User: What surface does this minibinder cover on RlmB, the 23S rRNA (guanosine(2251)-2'-O)-methyltransferase from Bacillota?

Target: MLVYGRNVAERIFKDEKLLKKVRKLKIEEKYYLKIQNLLGEFSKSKIKLARKSEIDNLTKDNHQGIIIDMEDYRYTPLNKILEKEYDKVLILDHILDPHNFGAIIRTAVAAGFNAIIIPNDRQVLVNSTVVKTSVGAVFDIDIVLVTNINNTIKTLKDNGFWIYGTVMNGKDYRDVNYDGKTCLVIGNEEKGMSKLVKESCDFLITIPISSKIDSLNASVAAGILIYEVVRSRK

Starting binder: MEREEAREFNRRLLREFASRFASYYGFRSVDDLLSLLSSDELREFDKELERYANAPPDDRPNARKPLFRKFRELFKDPIERRR

The predicted pose of the binder on its target:
Amino acid sequence: MLVYGRNVAERIFKDEKLLKKVRKLKIEEKYYLKIQNLLGEFSKSKIKLARKSEIDNLTKDNHQGIIIDMEDYRYTPLNKILEKEYDKVLILDHILDPHNFGAIIRTAVAAGFNAIIIPNDRQVLVNSTVVKTSVGAVFDIDIVLVTNINNTIKTLKDNGFWIYGTVMNGKDYRDVNYDGKTCLVIGNEEKGMSKLVKESCDFLITIPISSKIDSLNASVAAGILIYEVVRSRK
Amino acid sequence: MEREEAREFNRRLLREFASRFASYYGFRSVDDLLSLLSSDELREFDKELERYANAPPDDRPNARKPLFRKFRELFKDPIERRR
């Protein structure tokens, strides 16, 4: 996969395990001189110095003078997160916008959430835009790819997780207990949670909003709920 | 697991489960929620807890599945159980 941007690049270069996954990179000379110490023993044969205009021909994204070609993103199997002492997870019920997904990842990592679970269809997957919008935080969290959200909820419940779905007419999100193993479900940007996913939740919670607006942005709603879980435990 | 240790574990687990439903439905205390359960319901609950507490360590992950399902059945709509 291709990865762009200076902040993401420096996140990769500071992690020896991620740097080993880099196949090659193209970098503007001025920037290379600033960061070459981060590359350590990384093979110079994999580094191509390039002008900004040469990199502009490869992508329309804001590359900031660097493109990294690295191994494709690897998703974590569900059973691997169940073997861990994880207690704060998200389910994304068909998030379609890579900017929303990237922002949710960044916020979840910042708050100390352990994993994000996504469906394999009608959902944005980890791509170059998601890596960039998460500012590389995508590498700091387990992302689990599943075929069926309802079956996954069943498995989480059987493993002691409580499932909190986001709706417009539920319990005030501040008035519920988030102790123990907590799973938040964040719905689609347009439609919210699917009916079957909503019916599978243990508790239905709401961020109160004024009647002047119909809904919050999905990444904003996720951020509010994520940090309420963290606040309520401390 | 020793009998006294298992009883203490059972009481703690019951209250942890009940606390989430008490919070969600707006009860002032776990004890207020638990007062809605019949003696028969409490006995069924104790039987599931004993099965879990007595399960071999290697089988405890499987033994807890019926327990978690039973907890949800007992507390799913405690307001409608008020009388």

Model: It covers a patch of the target with Trp162 and Phe203 on strands, Asp158 at a helix end, and loop residues including Asn177, Asp179 and Asp202. The binder meets it with helices 1 and 4. All structures and changes in binding here come from prediction, not measurement.

User: What happens with histidine in place of Arg20, in the binder's helix 1?

Model: Predicted binding is stronger. Like arginine, histidine lies against the target's Trp162, Asn177 and Phe203 and hydrogen-bonds to the Asp179 backbone, and it also rests against Asp179. A compact ring may suit this aromatic surface better. This variant becomes the working design.

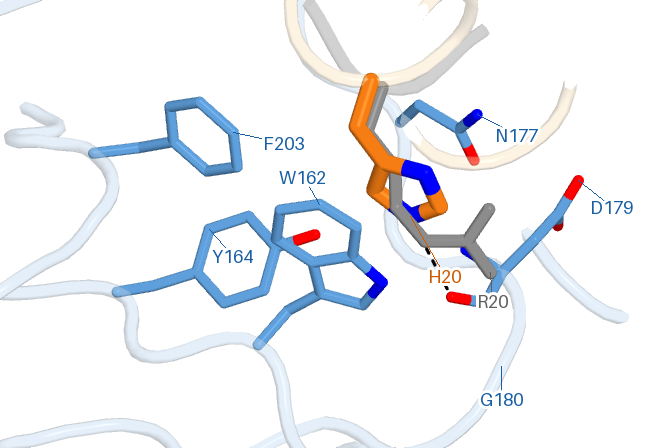
Histidine (orange) in place of Arg20 (gray), with the target's Trp162, Asn177, Asp179 and Phe203 in blue. The close-ups each come from a single predicted structure, whose polar contacts are dashed; some don't hold up in repeat predictions, and the text doesn't count them.

User: And serine in place of Tyr24, a turn along?

Model: It ranks far worse. Tyrosine touches the target's Lys171, Phe203 and Leu204, with hydrogen bonds to Lys171 and the Leu204 backbone. Serine yields no reliable bound model, probably because it is too short to fill that space.

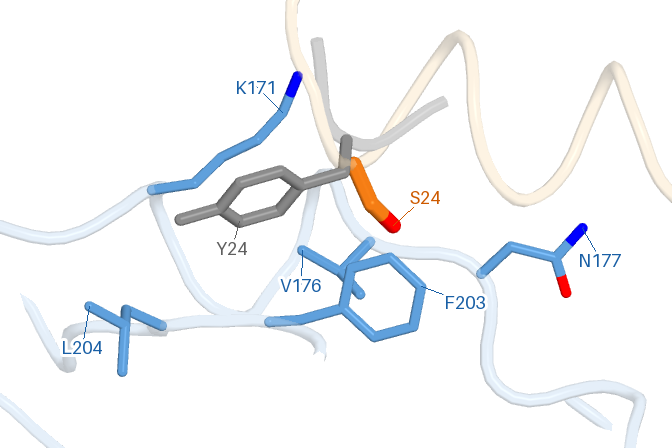
Serine in place of Tyr24, with the target's Lys171, Phe203 and Leu204.

User: What about glutamate in place of Lys65, in helix 4?

Model: Computed binding drops sharply. Both side chains lie against the target's Asp158, so the likely cause is two negative charges meeting. A new hydrogen bond from the binder's His20 to the target's Trp162 does not compensate.

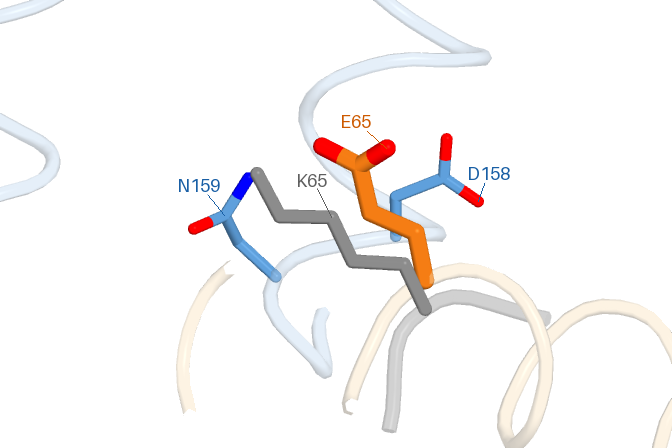
Glutamate in place of Lys65, with the target's Asp158 and Asn159.

User: How does isoleucine in place of Tyr24 fare?

Model: It comes out far behind in the prediction, with no dependable placement on the target. Hydrophobic bulk alone seems insufficient: isoleucine, like serine, lacks tyrosine's ring and its reach toward the target's Leu204 backbone.

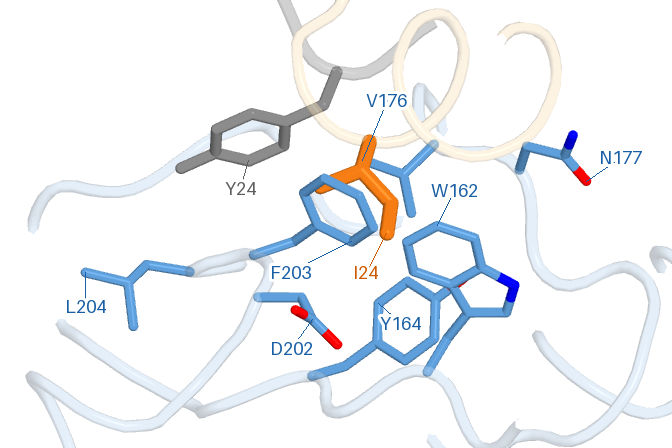
Isoleucine in place of Tyr24, laid onto the earlier design's pose, with the target's Val176, Phe203 and Leu204.

User: Take aspartate in place of Glu41, in helix 3, with tyrosine in place of Phe68, in helix 4.

Model: The pair is expected to enhance affinity, and both enter the working design. Neither acid at 41 has a lasting target contact, while either ring at 68 covers the target's Asp158, Asn159 and Gly160. A hydroxyl may suit that polar edge, but the unchanged contacts cannot assign the credit.

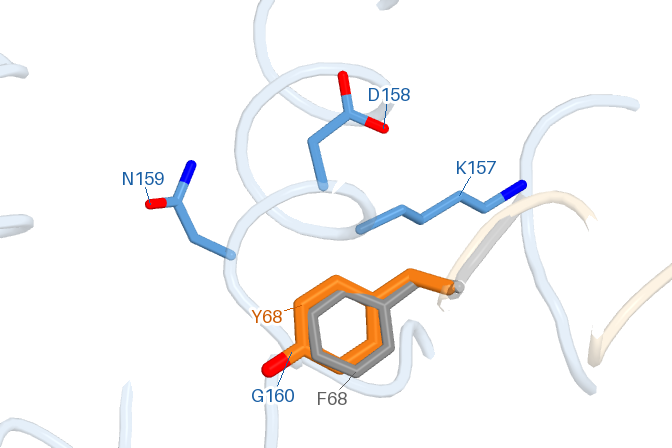
Tyrosine in place of Phe68, with the target's Asp158, Asn159 and Gly160.

User: And aspartate in place of Gly26, in the loop after helix 1?

Model: Predicted binding is about the same, so glycine stays. Glycine only grazes the target's Lys171, whereas aspartate forms a salt bridge with it. Exposed charge pairs often add little, since water already satisfies both partners.

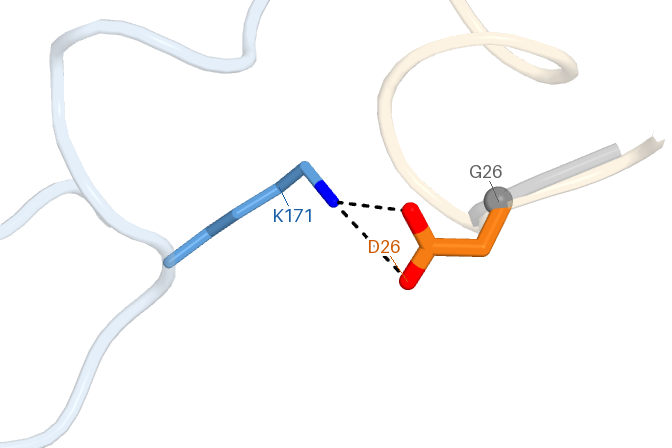
Aspartate in place of Gly26, with the target's Lys171.

User: What about valine in place of Glu16, methionine in place of Phe17 and tyrosine in place of Arg72?

Model: This variant ranks much worse, and its position on the target is uncertain. In the working design, Glu16 hydrogen-bonds to the target's Trp162 and Phe17 leans on that ring. Arg72, although near the target's positive Lys157, bonds to the Phe161 backbone and pairs with Asp202. Disturbing both helices may be too much, but no single mutation can be blamed.

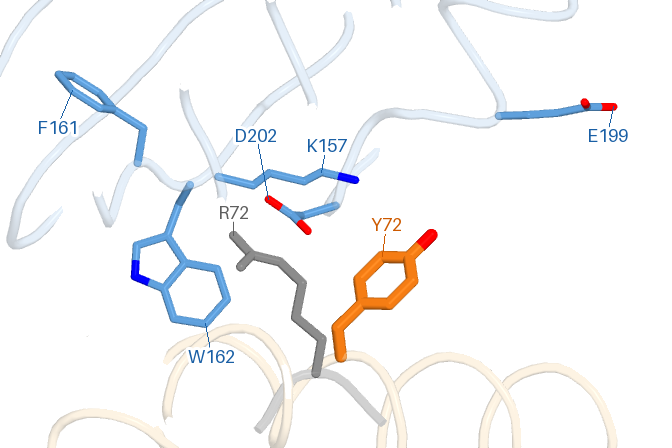
Tyrosine in place of Arg72, with the target's Lys157, Phe161 and Asp202.

User: Suppose it has methionine in place of Phe17, arginine in place of His20 and glutamate in place of Ser23.

Model: Predicted binding is much weaker. Methionine still touches the target's Trp162, and arginine adds a hydrogen bond to Tyr164 but no longer rests against Asp179. Glutamate trades serine's bond to the Asn177 backbone for other bonds to Asn177 and Lys171. The binder's Glu16 and Ser19 lose their hydrogen bonds, suggesting that helix 1 sits less well.

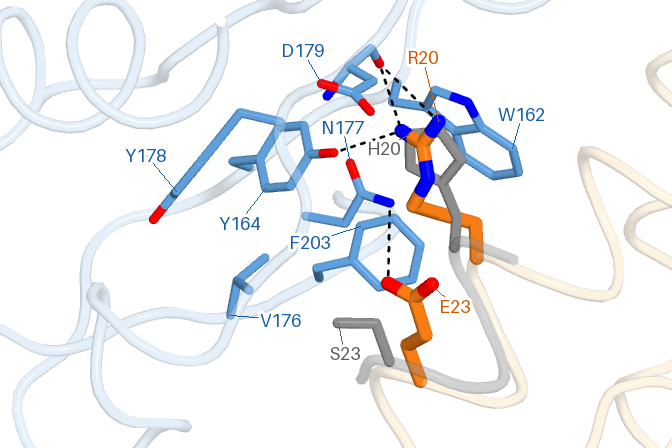
Arginine in place of His20 and glutamate in place of Ser23, with the target's Trp162, Tyr164 and Asn177.

User: And arginine in place of Glu16, glutamine in place of Phe17 and glycine in place of Ser19?

Model: Computed binding goes down. Arginine loses glutamate's bond to the target's Trp162, glutamine hydrogen-bonds to that ring instead of covering it, and glycine gives up serine's bond to Asn177. New contacts elsewhere, including the binder's Phe71 against Trp162, apparently fail to offset these changes.

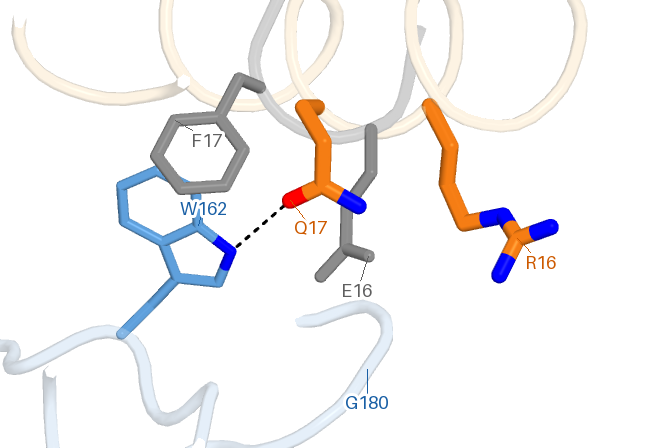
Glutamine in place of Phe17 and arginine in place of Glu16, with the target's Trp162.

User: How about histidine in place of Ser23, methionine in place of Lys65 and aspartate in place of Arg69?

Model: Together they are expected to reduce affinity greatly. Histidine touches the target's Asn177 without serine's bond to its backbone, and methionine reaches Lys154 as well as Asp158. Arg69's salt bridge to Asp158 disappears, as does the binder's Tyr68 contact there. Charge reversal near that acid is a plausible contributor, though it is not isolated.

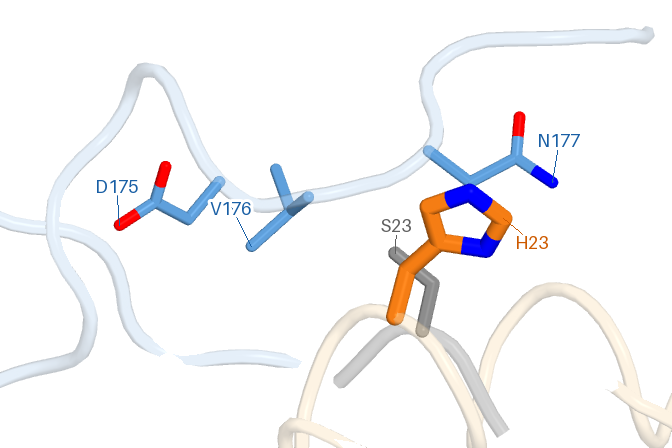
Histidine in place of Ser23, with the target's Asp175, Val176 and Asn177.

User: What does arginine in place of His20 do alone?

Model: It comes out behind in the prediction, agreeing with the earlier comparison. Arginine keeps all of histidine's partners, even Asp179, and adds a bond to the target's Tyr164, while the binder's Tyr24 slips off Val176. The contacts do not clearly explain histidine's edge; its lower flexibility might.

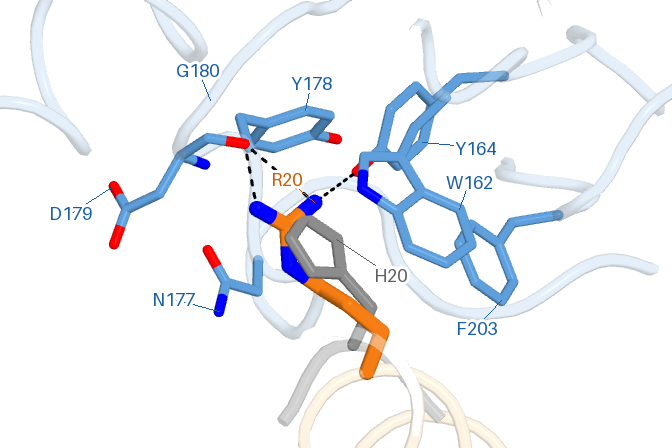
Arginine in place of His20, with the target's Trp162, Tyr164, Asp179 and Phe203.

User: Consider lysine in place of Glu16, leucine in place of Lys65 and leucine in place of Tyr68.

Model: Computed binding falls steeply. Lysine loses the bond to the target's Trp162, and Leu65 stays against Asp158. Leu68 merely brushes Lys157 and Gly160, where tyrosine covers Asp158 through Gly160. Losing that broad ring may matter, though the effects cannot be separated.

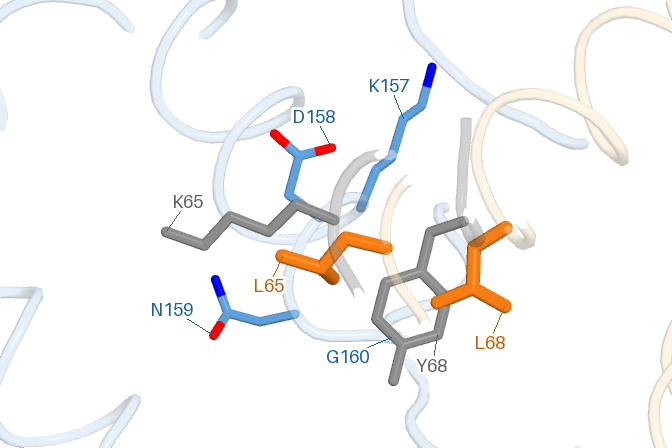
Leucine in place of both Tyr68 and Lys65, with the target's Asp158, Asn159 and Gly160.

User: And just leucine in place of Phe17?

Model: It ranks worse. Leucine hardly reaches the target's Trp162, and the hydrogen bond to that residue passes from the binder's Glu16 to His20. This single mutation suggests that ring-to-ring contact is valuable here.

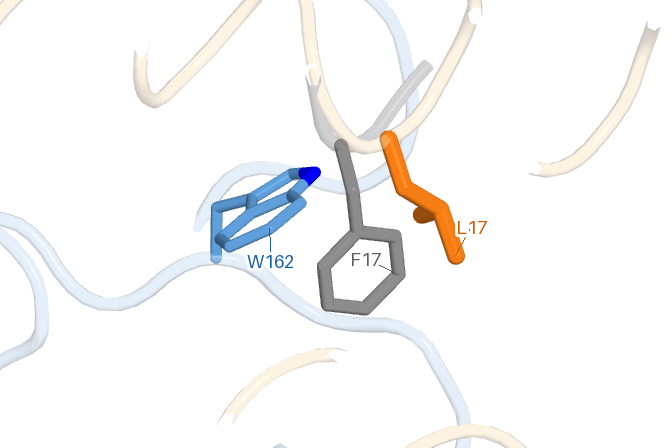
Leucine in place of Phe17, with the target's Trp162.

User: What about tyrosine in place of Phe21, glycine in place of Lys65 and alanine in place of Pro78?

Model: The variant comes out ahead in the prediction and becomes the working design. Tyrosine keeps phenylalanine's contacts with the target's Trp162 and Phe203, glycine nearly lets go of Asp158, and position 78, in helix 4, stays clear of the target. The binder's Ser23 settles against Val176 and Asn177 as Tyr24 leaves Val176. Credit cannot be divided, but Lys65 is evidently dispensable in this combination.

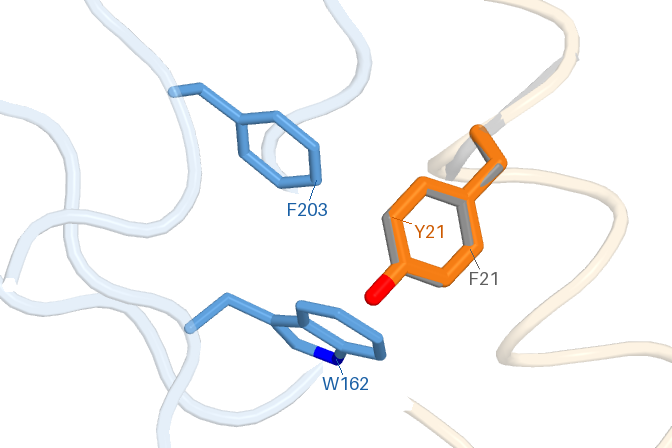
Tyrosine in place of Phe21, with the target's Trp162 and Phe203.

User: And arginine in place of Ser19, alanine in place of Ser23 and lysine in place of Pro61?

Model: Computed binding holds roughly level, so none is kept. Arginine only skims the target's Asn177 and Asp179, alanine retains just the Val176 contact, and position 61, in helix 4, makes no lasting contact. Both serines' hydrogen bonds vanish, so they may contribute little, unless another effect masks the loss.

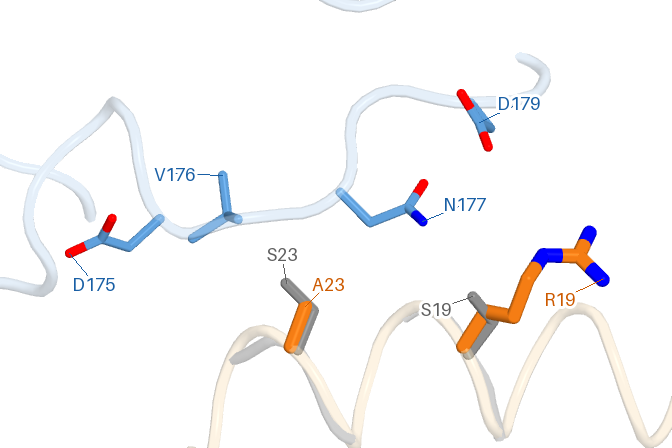
Alanine in place of Ser23 and arginine in place of Ser19, with the target's Val176, Asn177 and Asp179.

User: What happens with phenylalanine in place of His20, aspartate in place of Tyr21 and lysine in place of Arg69?

Model: Predicted binding is far weaker, and no trustworthy complex emerges. Phenylalanine cannot make histidine's bond to the target's Asp179 backbone, and aspartate puts a charge where a ring meets Trp162 and Phe203. Lysine could in principle still pair with Asp158, so the helix 1 mutations are the likelier culprits.

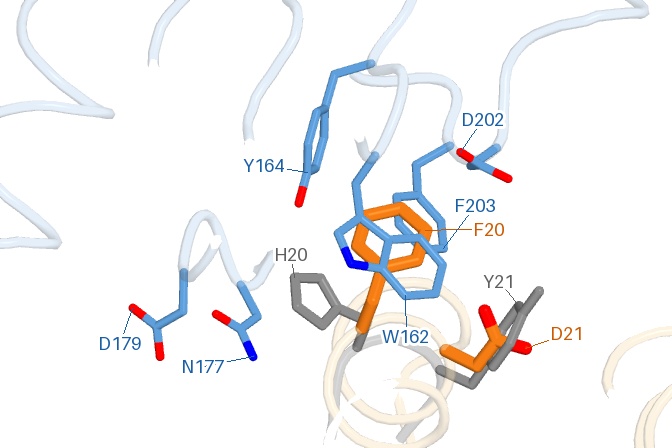
Phenylalanine in place of His20 and aspartate in place of Tyr21, laid onto the earlier design's pose, with the target's Trp162, Asp179 and Phe203.

User: Which design is best overall?

Model: The working design carrying His20, Tyr21, Asp41, Gly65, Tyr68 and Ala78. It ranks far better than the start, with a confidently predicted interface.

Final binder: MEREEAREFNRRLLREFASHYASYYGFRSVDDLLSLLSSDDLREFDKELERYANAPPDDRPNARGPLYRKFRELFKDAIERRR

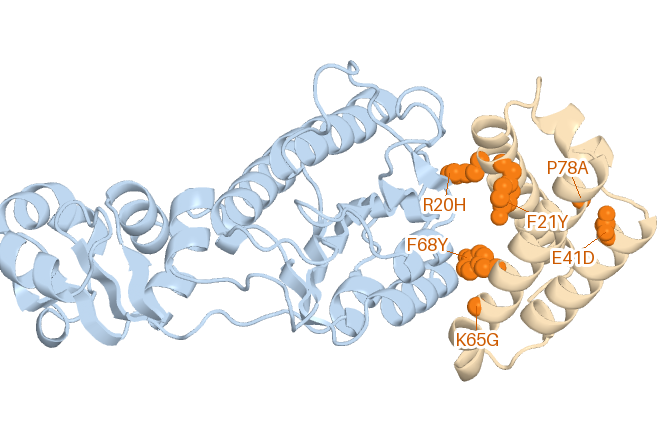
The final complex, with the target pale blue, the binder pale orange and side chains that differ from the start as orange spheres.

User: So what does this target want from a binder?

Model: The predictions favor rings on helix 1 around the target's Trp162 and Phe203: phenylalanine at binder position 17, histidine at 20, tyrosine or phenylalanine at 21, and tyrosine at 24, reaching the Leu204 backbone. Glu16 adds a hydrogen bond to Trp162, while the serine bonds from 19 and 23 appear more negotiable.

On helix 4, they favor a ring at 68 and arginines at 69 and 72, paired with the target's Asp158 and Asp202, although these positions change only alongside others. They argue against an acid at 65, and possibly 69, near Asp158, and against trading the interface rings for nonaromatic side chains, above all at 24.